Designing a minibinder against a Microbacterium heptad repeat protein

The surface covered by the binder is mostly helical, with leucine, isoleucine, methionine and alanine side chains bordered by threonines, glutamines and aspartates. It belongs to the X-X-X-Leu-X-X-Gly heptad repeat-containing protein of Microbacterium, and the sequence shown may be a single domain of that protein. Every structure and outcome here comes from a computer model's prediction of binding, and none is measured.

Target sequence: MNRRLTAVTVATVALFALTGCTGGNGSDGASPASDQSVEDACSQVDDVMTEATQGIQDIDPSDPAAAASALRTIADGMGEAADSVTNDQVAGILPDLRTAFSSAADSMEAVAAGDTDRATELTTALGDVQGSIDTYTELCGTD

Starting binder, 64 residues: DSDEEDEIKDGMDEILRKLDEVVEELVKDGGDFEEFVEKIYELFYEWLILLRQLQQVRKARRRR

This is the structural model for those sequences.
């Protein structure tokens, strides 16, 4: 008889964990600040990314420092978005985006300074950026 | 809906593949930096342009 009651109690504890999951919108009070939707948070990130990338067409192709600065501007934008975004899913991907863009900027600056040993770090860093962008575009996809 | 986005991402990936080849040649040749640096800058710049285009496509889709 007691074995059946024990199993029911375990299931009740699992329901507390599922309460956090029942917010399919990711907003069932588990959010640390506000109930910002994934869509609203993604819109903030999209706006920051759009502004940070607007200057790219004006970059002199012969000025690698300007190109590295563009990546760093994007990284800084991801940091600012991380300060304002409160949705946990979207906020959770922003540090990786910031780190990836910052690493790519560092690698490009090193190559521009003549450090050929760090050229392989540039290709690795840009691969990491594309992986982070895939995560971002998958999470923040348009309906 | 995402076909244009996927094409841009494929282009960025192809540029990284070409960049990796240039970097391998640079490392193998042991410091022929000036010969390869212009190729690295050109590929990197093209990659940046595609990144901007990707974001423009995403912005347009979000607004419909």
């Amino acid at each position: 008889m007691n074995r059946r009651l024990t199993a029911v109690t375990v299931a009740t504890v699992a329901l507390f964990a599922l309460t956090g999951c029942t917010g399919g919108n990711g907003s069932d009070g588990a959010s640390p600040a506000s109930d910002q939707s994934v869509e609203d948070a993604c819109s903030q990130v999209d706006d920051v990314m759009t502004e940070a990338t607007q200057g790219i067409q004006d970059i002199d192709p012969s000025d690698p420092a300007a190109a590295a600065s563009a990546l760093r501007t994007i990284a800084d934008g991801m940091g600012e978005a991380a300060d304002s975004v409160t949705n946990d899913q979207v906020a959770g991907i922003l540090p990786d985006l910031r780190t990836a863009f910052s690493s790519a900027a560092d690698s490009m600056e090193a190559v521009a300074a003549g450090d050929t040993d760090r050229a392989t770090e540039l290709t690795t860093a840009l691969g990491d950026v594309q992986g982070s962008i895939d995560t971002y575009t998958e999470l923040c996809g348009t309906d | 809906d995402s076909d244009e986005e996927d094409e841009i991402k494929d282009g960025m990936d192809e540029i990284l593949r070409k960049l990796d080849e240039v970097v391998e040649e640079l490392v193998k040749d042991g410091g022929d930096f000036e010969e390869f640096v212009e190729k690295i800058y050109e590929l990197f710049y093209e990659w940046l342009i595609l990144l901007r285009q990707l974001q423009q496509v995403r912005k347009a889709r979000r607004r419909r």

The binder lays two helices on this surface. Helix 1 runs along the target from T116 to T137. Helix 2 sets F44, W47, L48 and L51 against nonpolar target side chains and ends in an arginine-rich stretch near target D46. Each step mutates the incumbent, meaning the best design so far, and is compared with it. Mutations always refer to the binder.

Step 1. K9->R + Q55->R gives a large predicted loss. In the incumbent, K9 on helix 1 forms a salt bridge with target D134 and a hydrogen bond to target T137. Q55 on helix 2 lies against target M49 and T50 and hydrogen-bonds to target Y136. The variant cannot be placed reliably, so its contacts are unknown. A bulky guanidinium group may fit poorly at either site, but the two mutations cannot be separated.

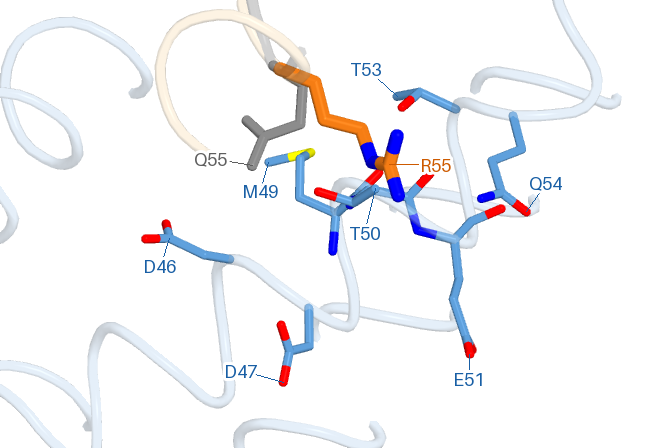
Q55->R near target M49, T50 and T53, with the variant laid onto the earlier pose, the old side chain gray, the new one orange and target residues blue. Dashes in these pictures mark polar contacts in a single prediction; the text counts only contacts that most of the models share.

Step 2. Y41->F ranks about level with the incumbent. Without its hydroxyl, this helix 2 ring still rests on target P64 and M108 and also reaches target V111 and A112, while binder L48 loses target L71. The ring seems to be the useful part on this nonpolar patch. Y41 stays.

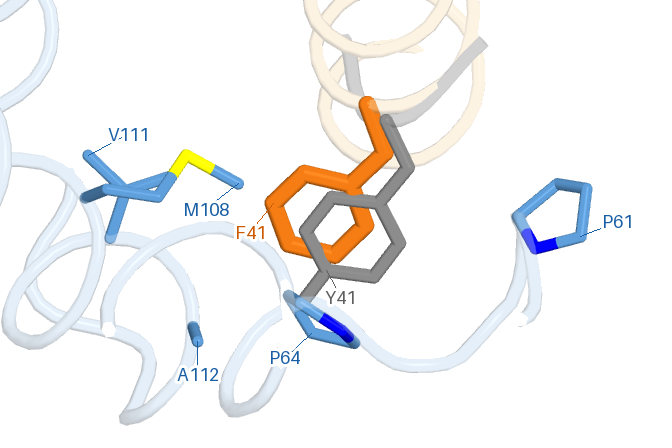
Y41->F beside target P64, M108, V111 and A112.

Step 3. D20->R comes out ahead in the prediction. The short aspartate on helix 1 only grazes target T123, whereas arginine lies against it, and binder L16 now meets that threonine too. The longer chain probably improves packing, and trading a negative charge for a positive one may suit this acidic target. R20 is carried forward.

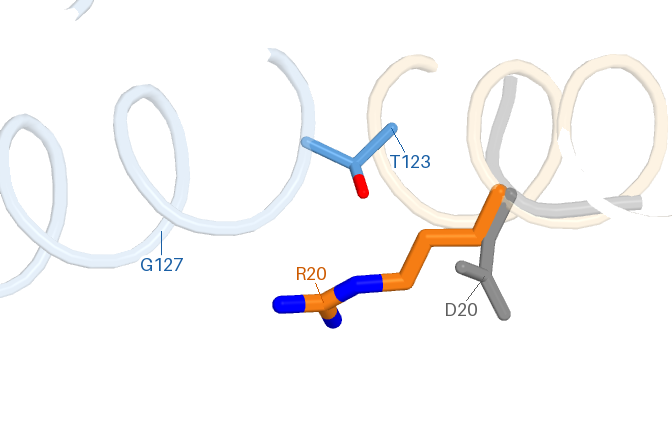
D20->R with target T123 and G127.

Step 4. Q55->L leaves the ranking essentially unchanged. Glutamine hydrogen-bonds to target Y136 and the backbone of target D46. Leucine can make neither bond, but it keeps target M49 and exchanges target T50 for T53. Nonpolar contact may make up for the missing bonds. Q55 is retained.

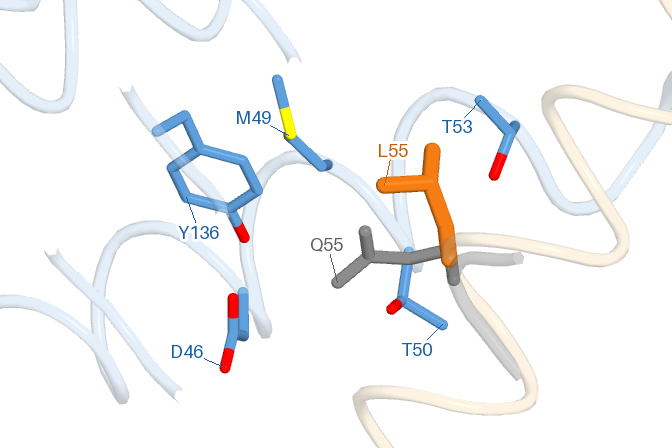
Q55->L among target D46, M49, T50, T53 and Y136.

Step 5. D13->S + R58->F brings no clear predicted gain or loss. On helix 1, serine preserves the aspartate's hydrogen bond to target Q130. On helix 2, phenylalanine covers target Y136 and T137 as arginine did, but gives up the salt bridge to target D46. Both mutations could be neutral, or their effects could cancel. Neither is adopted here.

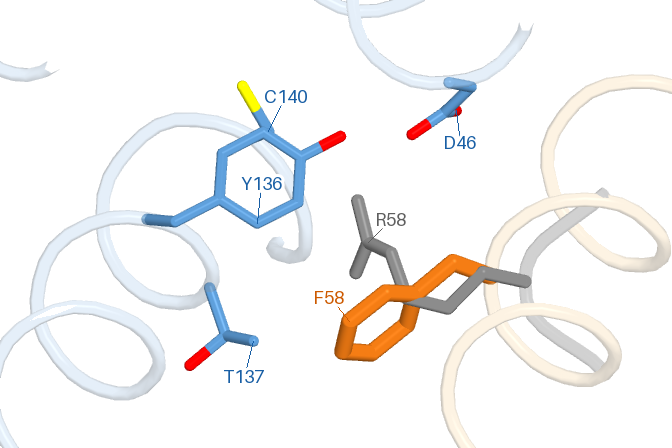
R58->F near target D46, Y136 and T137.

Step 6. R52->L + R58->E, both on helix 2, ranks much like the incumbent. L52 stays against target I56 and Q57 without the arginine's hydrogen bonds to target T53 and Q57. E58 loses target D46 and Y136 but hydrogen-bonds to target T137, as binder K9 stops doing so. Even a charge reversal is tolerated in this pair, which suggests that neither arginine is indispensable. The incumbent stands.

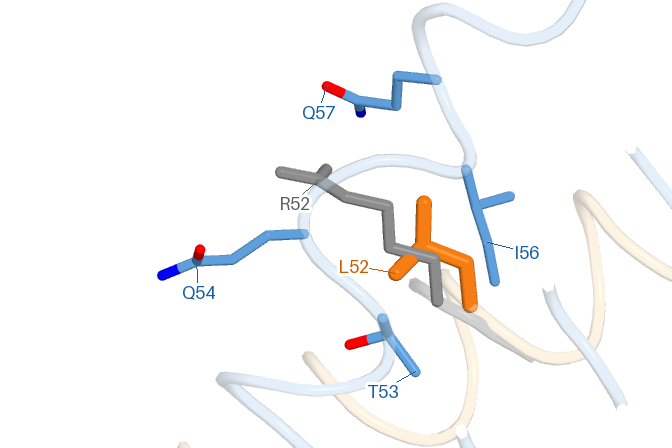
R52->L alongside target T53, Q54, I56 and Q57.

Step 7. With Q55->H, predicted binding is about the same. Histidine keeps the backbone bond to target D46 and the contact with target M49, and it hydrogen-bonds to target T50 instead of Y136. Elsewhere, binder I40 gains target V111 and binder K9 loses target T137. Position 55 apparently accepts several medium-sized side chains, and glutamine remains.

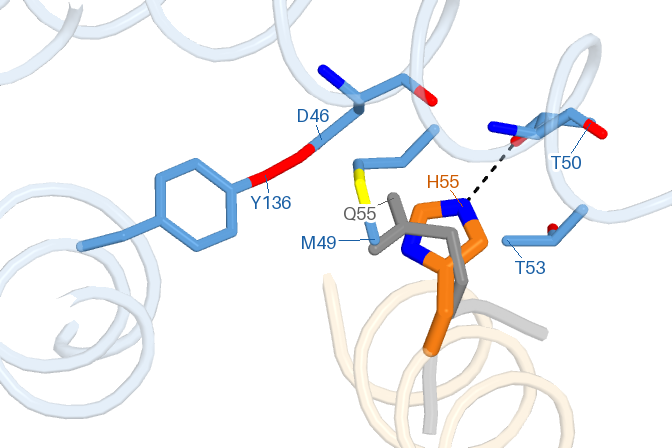
Q55->H with target D46, M49, T50 and Y136.

Step 8. D13->S + V37->R is expected to be a stronger binder. S13 again keeps the hydrogen bond to target Q130. V37 on helix 2 only brushes target V111, and R37 finds no lasting partner, so the contacts do not explain the gain. Both mutations make the binder more positive, which may help, but neither is tested alone. Both enter the incumbent.

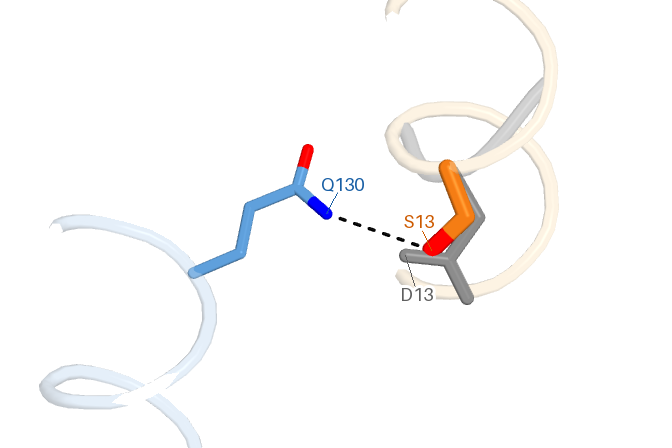
D13->S next to target Q130.

Step 9. F33->K ranks neither clearly higher nor lower. The phenylalanine on helix 2 leans on target T116, while lysine makes no persistent contact, and binder K9 loosens against target T137. The ring's contact at this edge seems to contribute little, and the added positive charge brings no evident benefit. F33 stays.

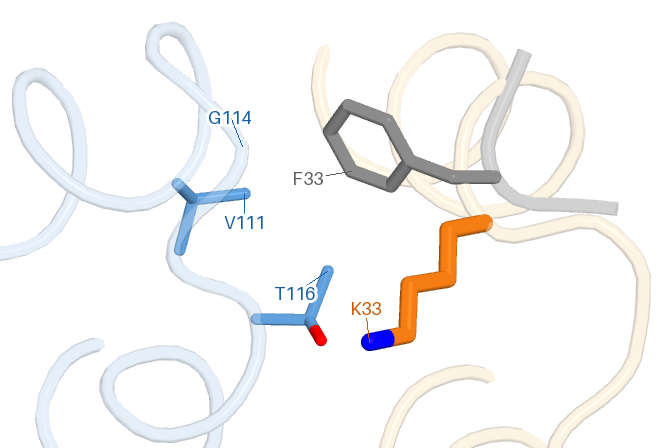
F33->K near target V111, G114 and T116.

Step 10. Y41->F, now on the incumbent carrying R20, S13 and R37, again ties in the prediction. The ring keeps target P64 and M108 and adds target A112. Binder R37 gains a hydrogen bond to the backbone of target A112, while binder R61 loses its packing against target T142. The hydroxyl again looks optional, and the incumbent is unchanged.

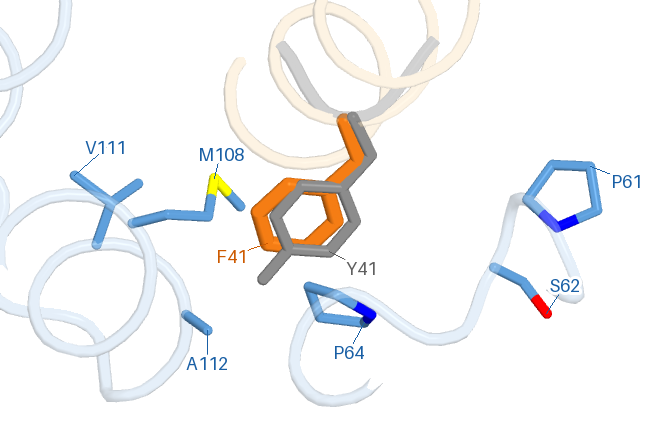
Y41->F with target P64, M108 and A112.

Step 11. D1->S yields a predicted gain. Neither side chain, in the loop at the binder's N-terminus, holds a steady contact with the target. Far along the chain, binder Q55 regains its hydrogen bond to target Y136, but no direct contact at position 1 accounts for the result. Removing a negative charge may ease repulsion from the acidic target. S1 is carried forward.

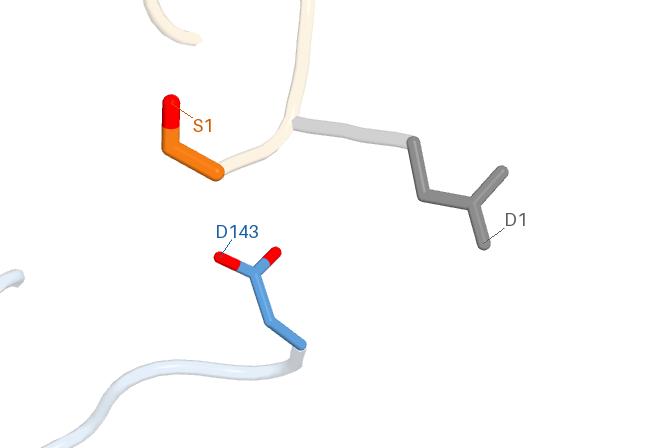
D1->S and target D143, with the old binder laid onto the new pose.

Step 12. F33->K on this new incumbent makes no real difference to the ranking. Here phenylalanine contacts both target V111 and T116, and lysine only skims the threonine. As in step 9, the ring appears dispensable, and extra positive charge does not help at every position. F33 is kept.

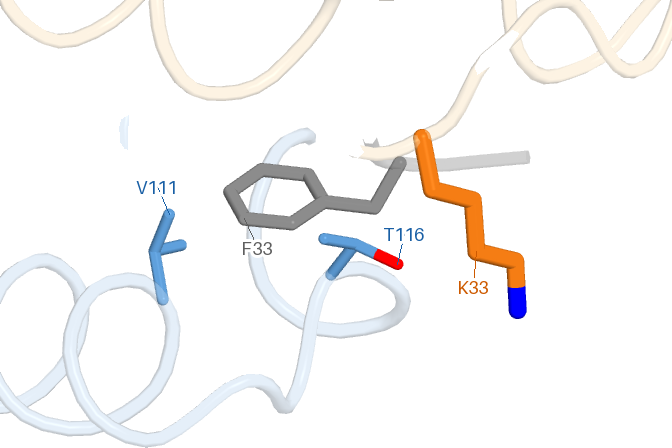
F33->K beside target V111 and T116.

Step 13. R52->Y comes out even in the prediction. Tyrosine reproduces the arginine's packing on target I56 and Q57 and its hydrogen bond to the latter, while touching target T53 in place of Q54. A large side chain with a polar tip seems able to do this job without a charge. R52 stays.

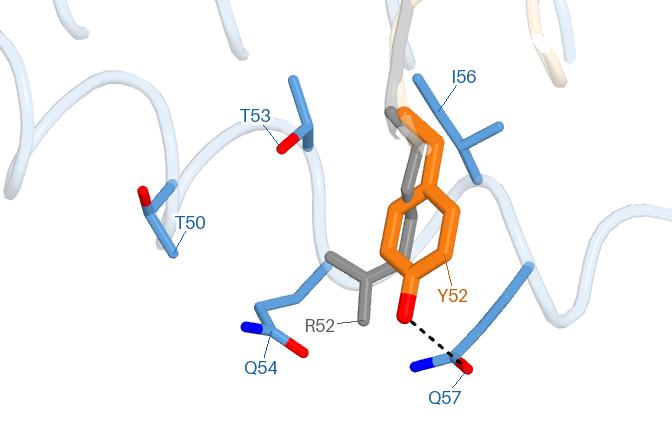
R52->Y against target T53, Q54, I56 and Q57.

Step 14. Predicted binding holds steady with R61->Y. The arginine, near the end of helix 2, hydrogen-bonds to T142 in a target loop, which tyrosine scarcely reaches. This peripheral bond is probably worth little. The mutation is not taken up.

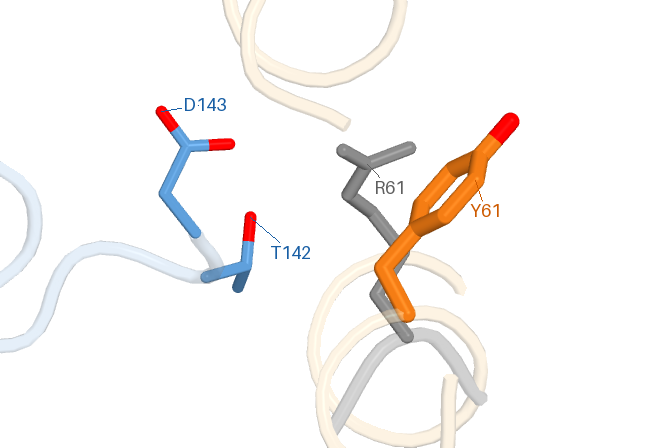
R61->Y near target T142 and D143.

Step 15. Y41->F + R52->Y ranks alongside the incumbent. Each ring behaves much as it does alone: F41 sits on target P64, M108 and A112, and Y52 on target T53, I56 and Q57. Binder F33 picks up target G114, and binder Q55 loses its bond to target Y136. Two neutral mutations remain neutral together, and neither is kept.

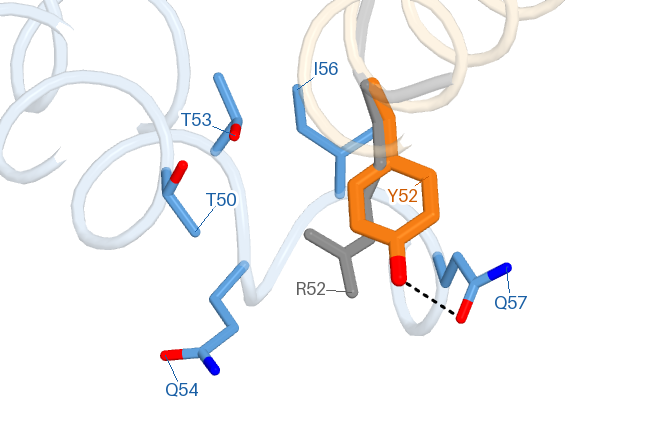
R52->Y, from the double mutant, with target T53, I56 and Q57.

Step 16. I49->S produces no appreciable predicted change. Isoleucine on helix 2 has only glancing contact with target I56 and Q57, and serine retains a trace of the first. Binder R52 also slips off target Q54. Position 49 seems too marginal to need a hydrophobic side chain, though I49 remains.

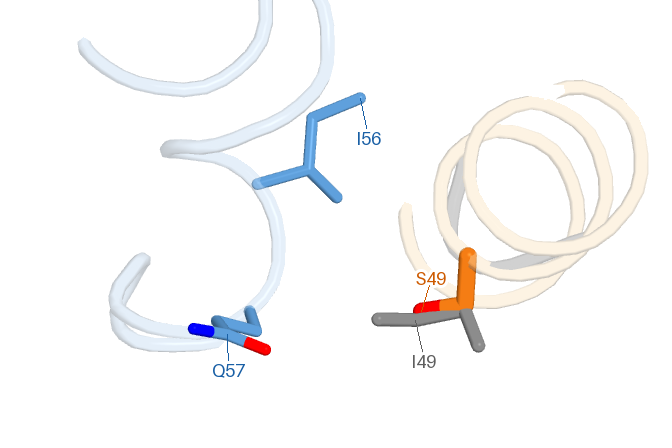
I49->S by target I56 and Q57.

Step 17. I49->K + R58->F comes out behind in the prediction. K49 has no stable target contact. F58 covers target Y136, T137 and T142 but forfeits the salt bridge to target D46 and a backbone hydrogen bond to target C140. Binder Q55 switches its hydrogen bond from target Y136 to T50. The lost arginine bonds may matter, yet steps 5 and 6 tolerate replacing R58 alongside other mutations, so the lysine or the combination could be responsible. Both are discarded.

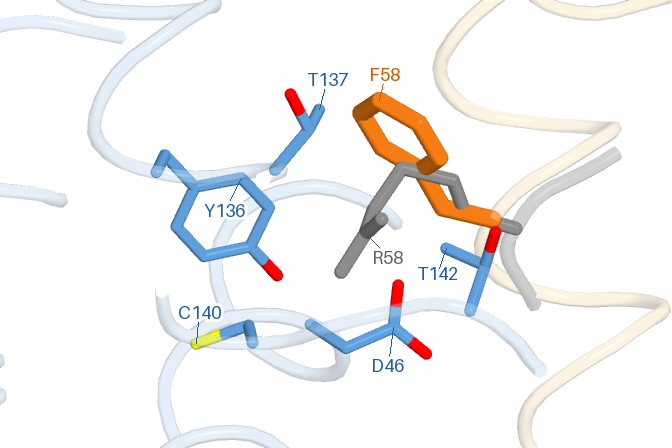
R58->F with target D46, Y136, T137, C140 and T142.

Step 18. V27->Y ranks no better or worse to any clear degree. Valine on helix 1 hardly reaches target T120. Tyrosine extends to hydrogen-bond with the backbone of target T116, but binder V23 loses target T123, and the two effects may offset each other. V27 stays.

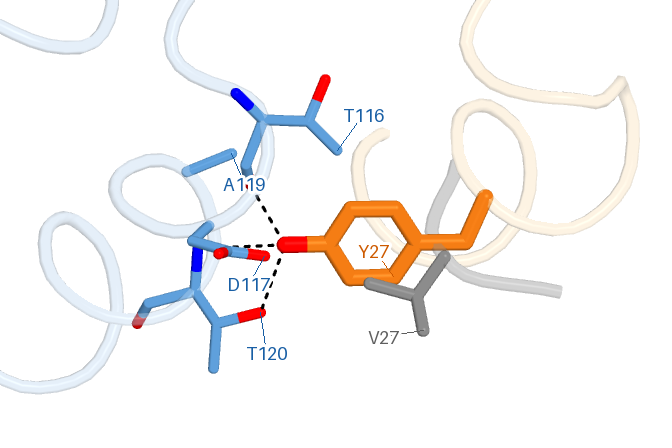
V27->Y near target T116, A119 and T120.

The best design is the incumbent from step 11, carrying D1->S + D13->S + D20->R + V37->R. It ranks far higher than the start, and its interface is predicted with confidence.

Final binder: SSDEEDEIKDGMSEILRKLREVVEELVKDGGDFEEFREKIYELFYEWLILLRQLQQVRKARRRR

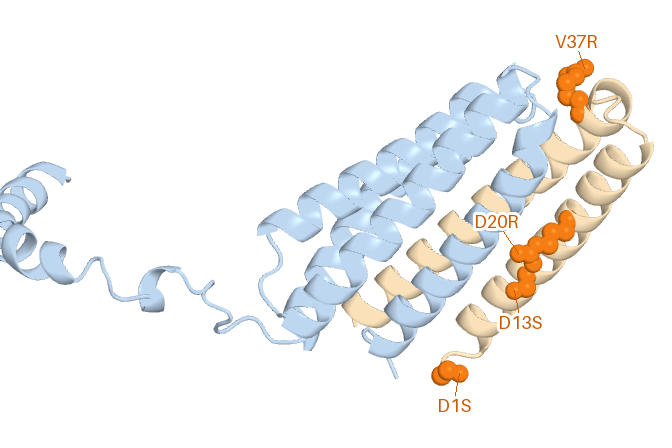
The whole final complex, with the target pale blue, the binder pale orange and side chains that differ from the start as orange spheres.

The predictions favor a nonpolar center with a polar rim. Binder F44, Y45, W47, L48 and L51 cover target I56, I59, P61, A67, L71, F101, M108, L126 and V129, while binder L16, L19, V23 and L26 line the target helix from T116 to L126. These positions are never mutated, so the case for aromatic and aliphatic side chains there rests on the modelled structure. Either tyrosine or phenylalanine serves at binder position 41, over target P64 and M108.

At the rim, the favored design has a long arginine at 20 against target T123, a small hydrogen-bonding residue at 13 for target Q130, and K9, R58 and R62 pairing with target D134 and D46. Binder positions 27, 33, 52 and 61 tolerate the replacements tried, as do 49 with serine and 55 with leucine or histidine. Every predicted gain removes a binder aspartate, which suggests limiting acidic residues against this acidic target, although adding lysine at 33 achieves nothing. The combinations to avoid are K9->R + Q55->R above all, and also I49->K + R58->F.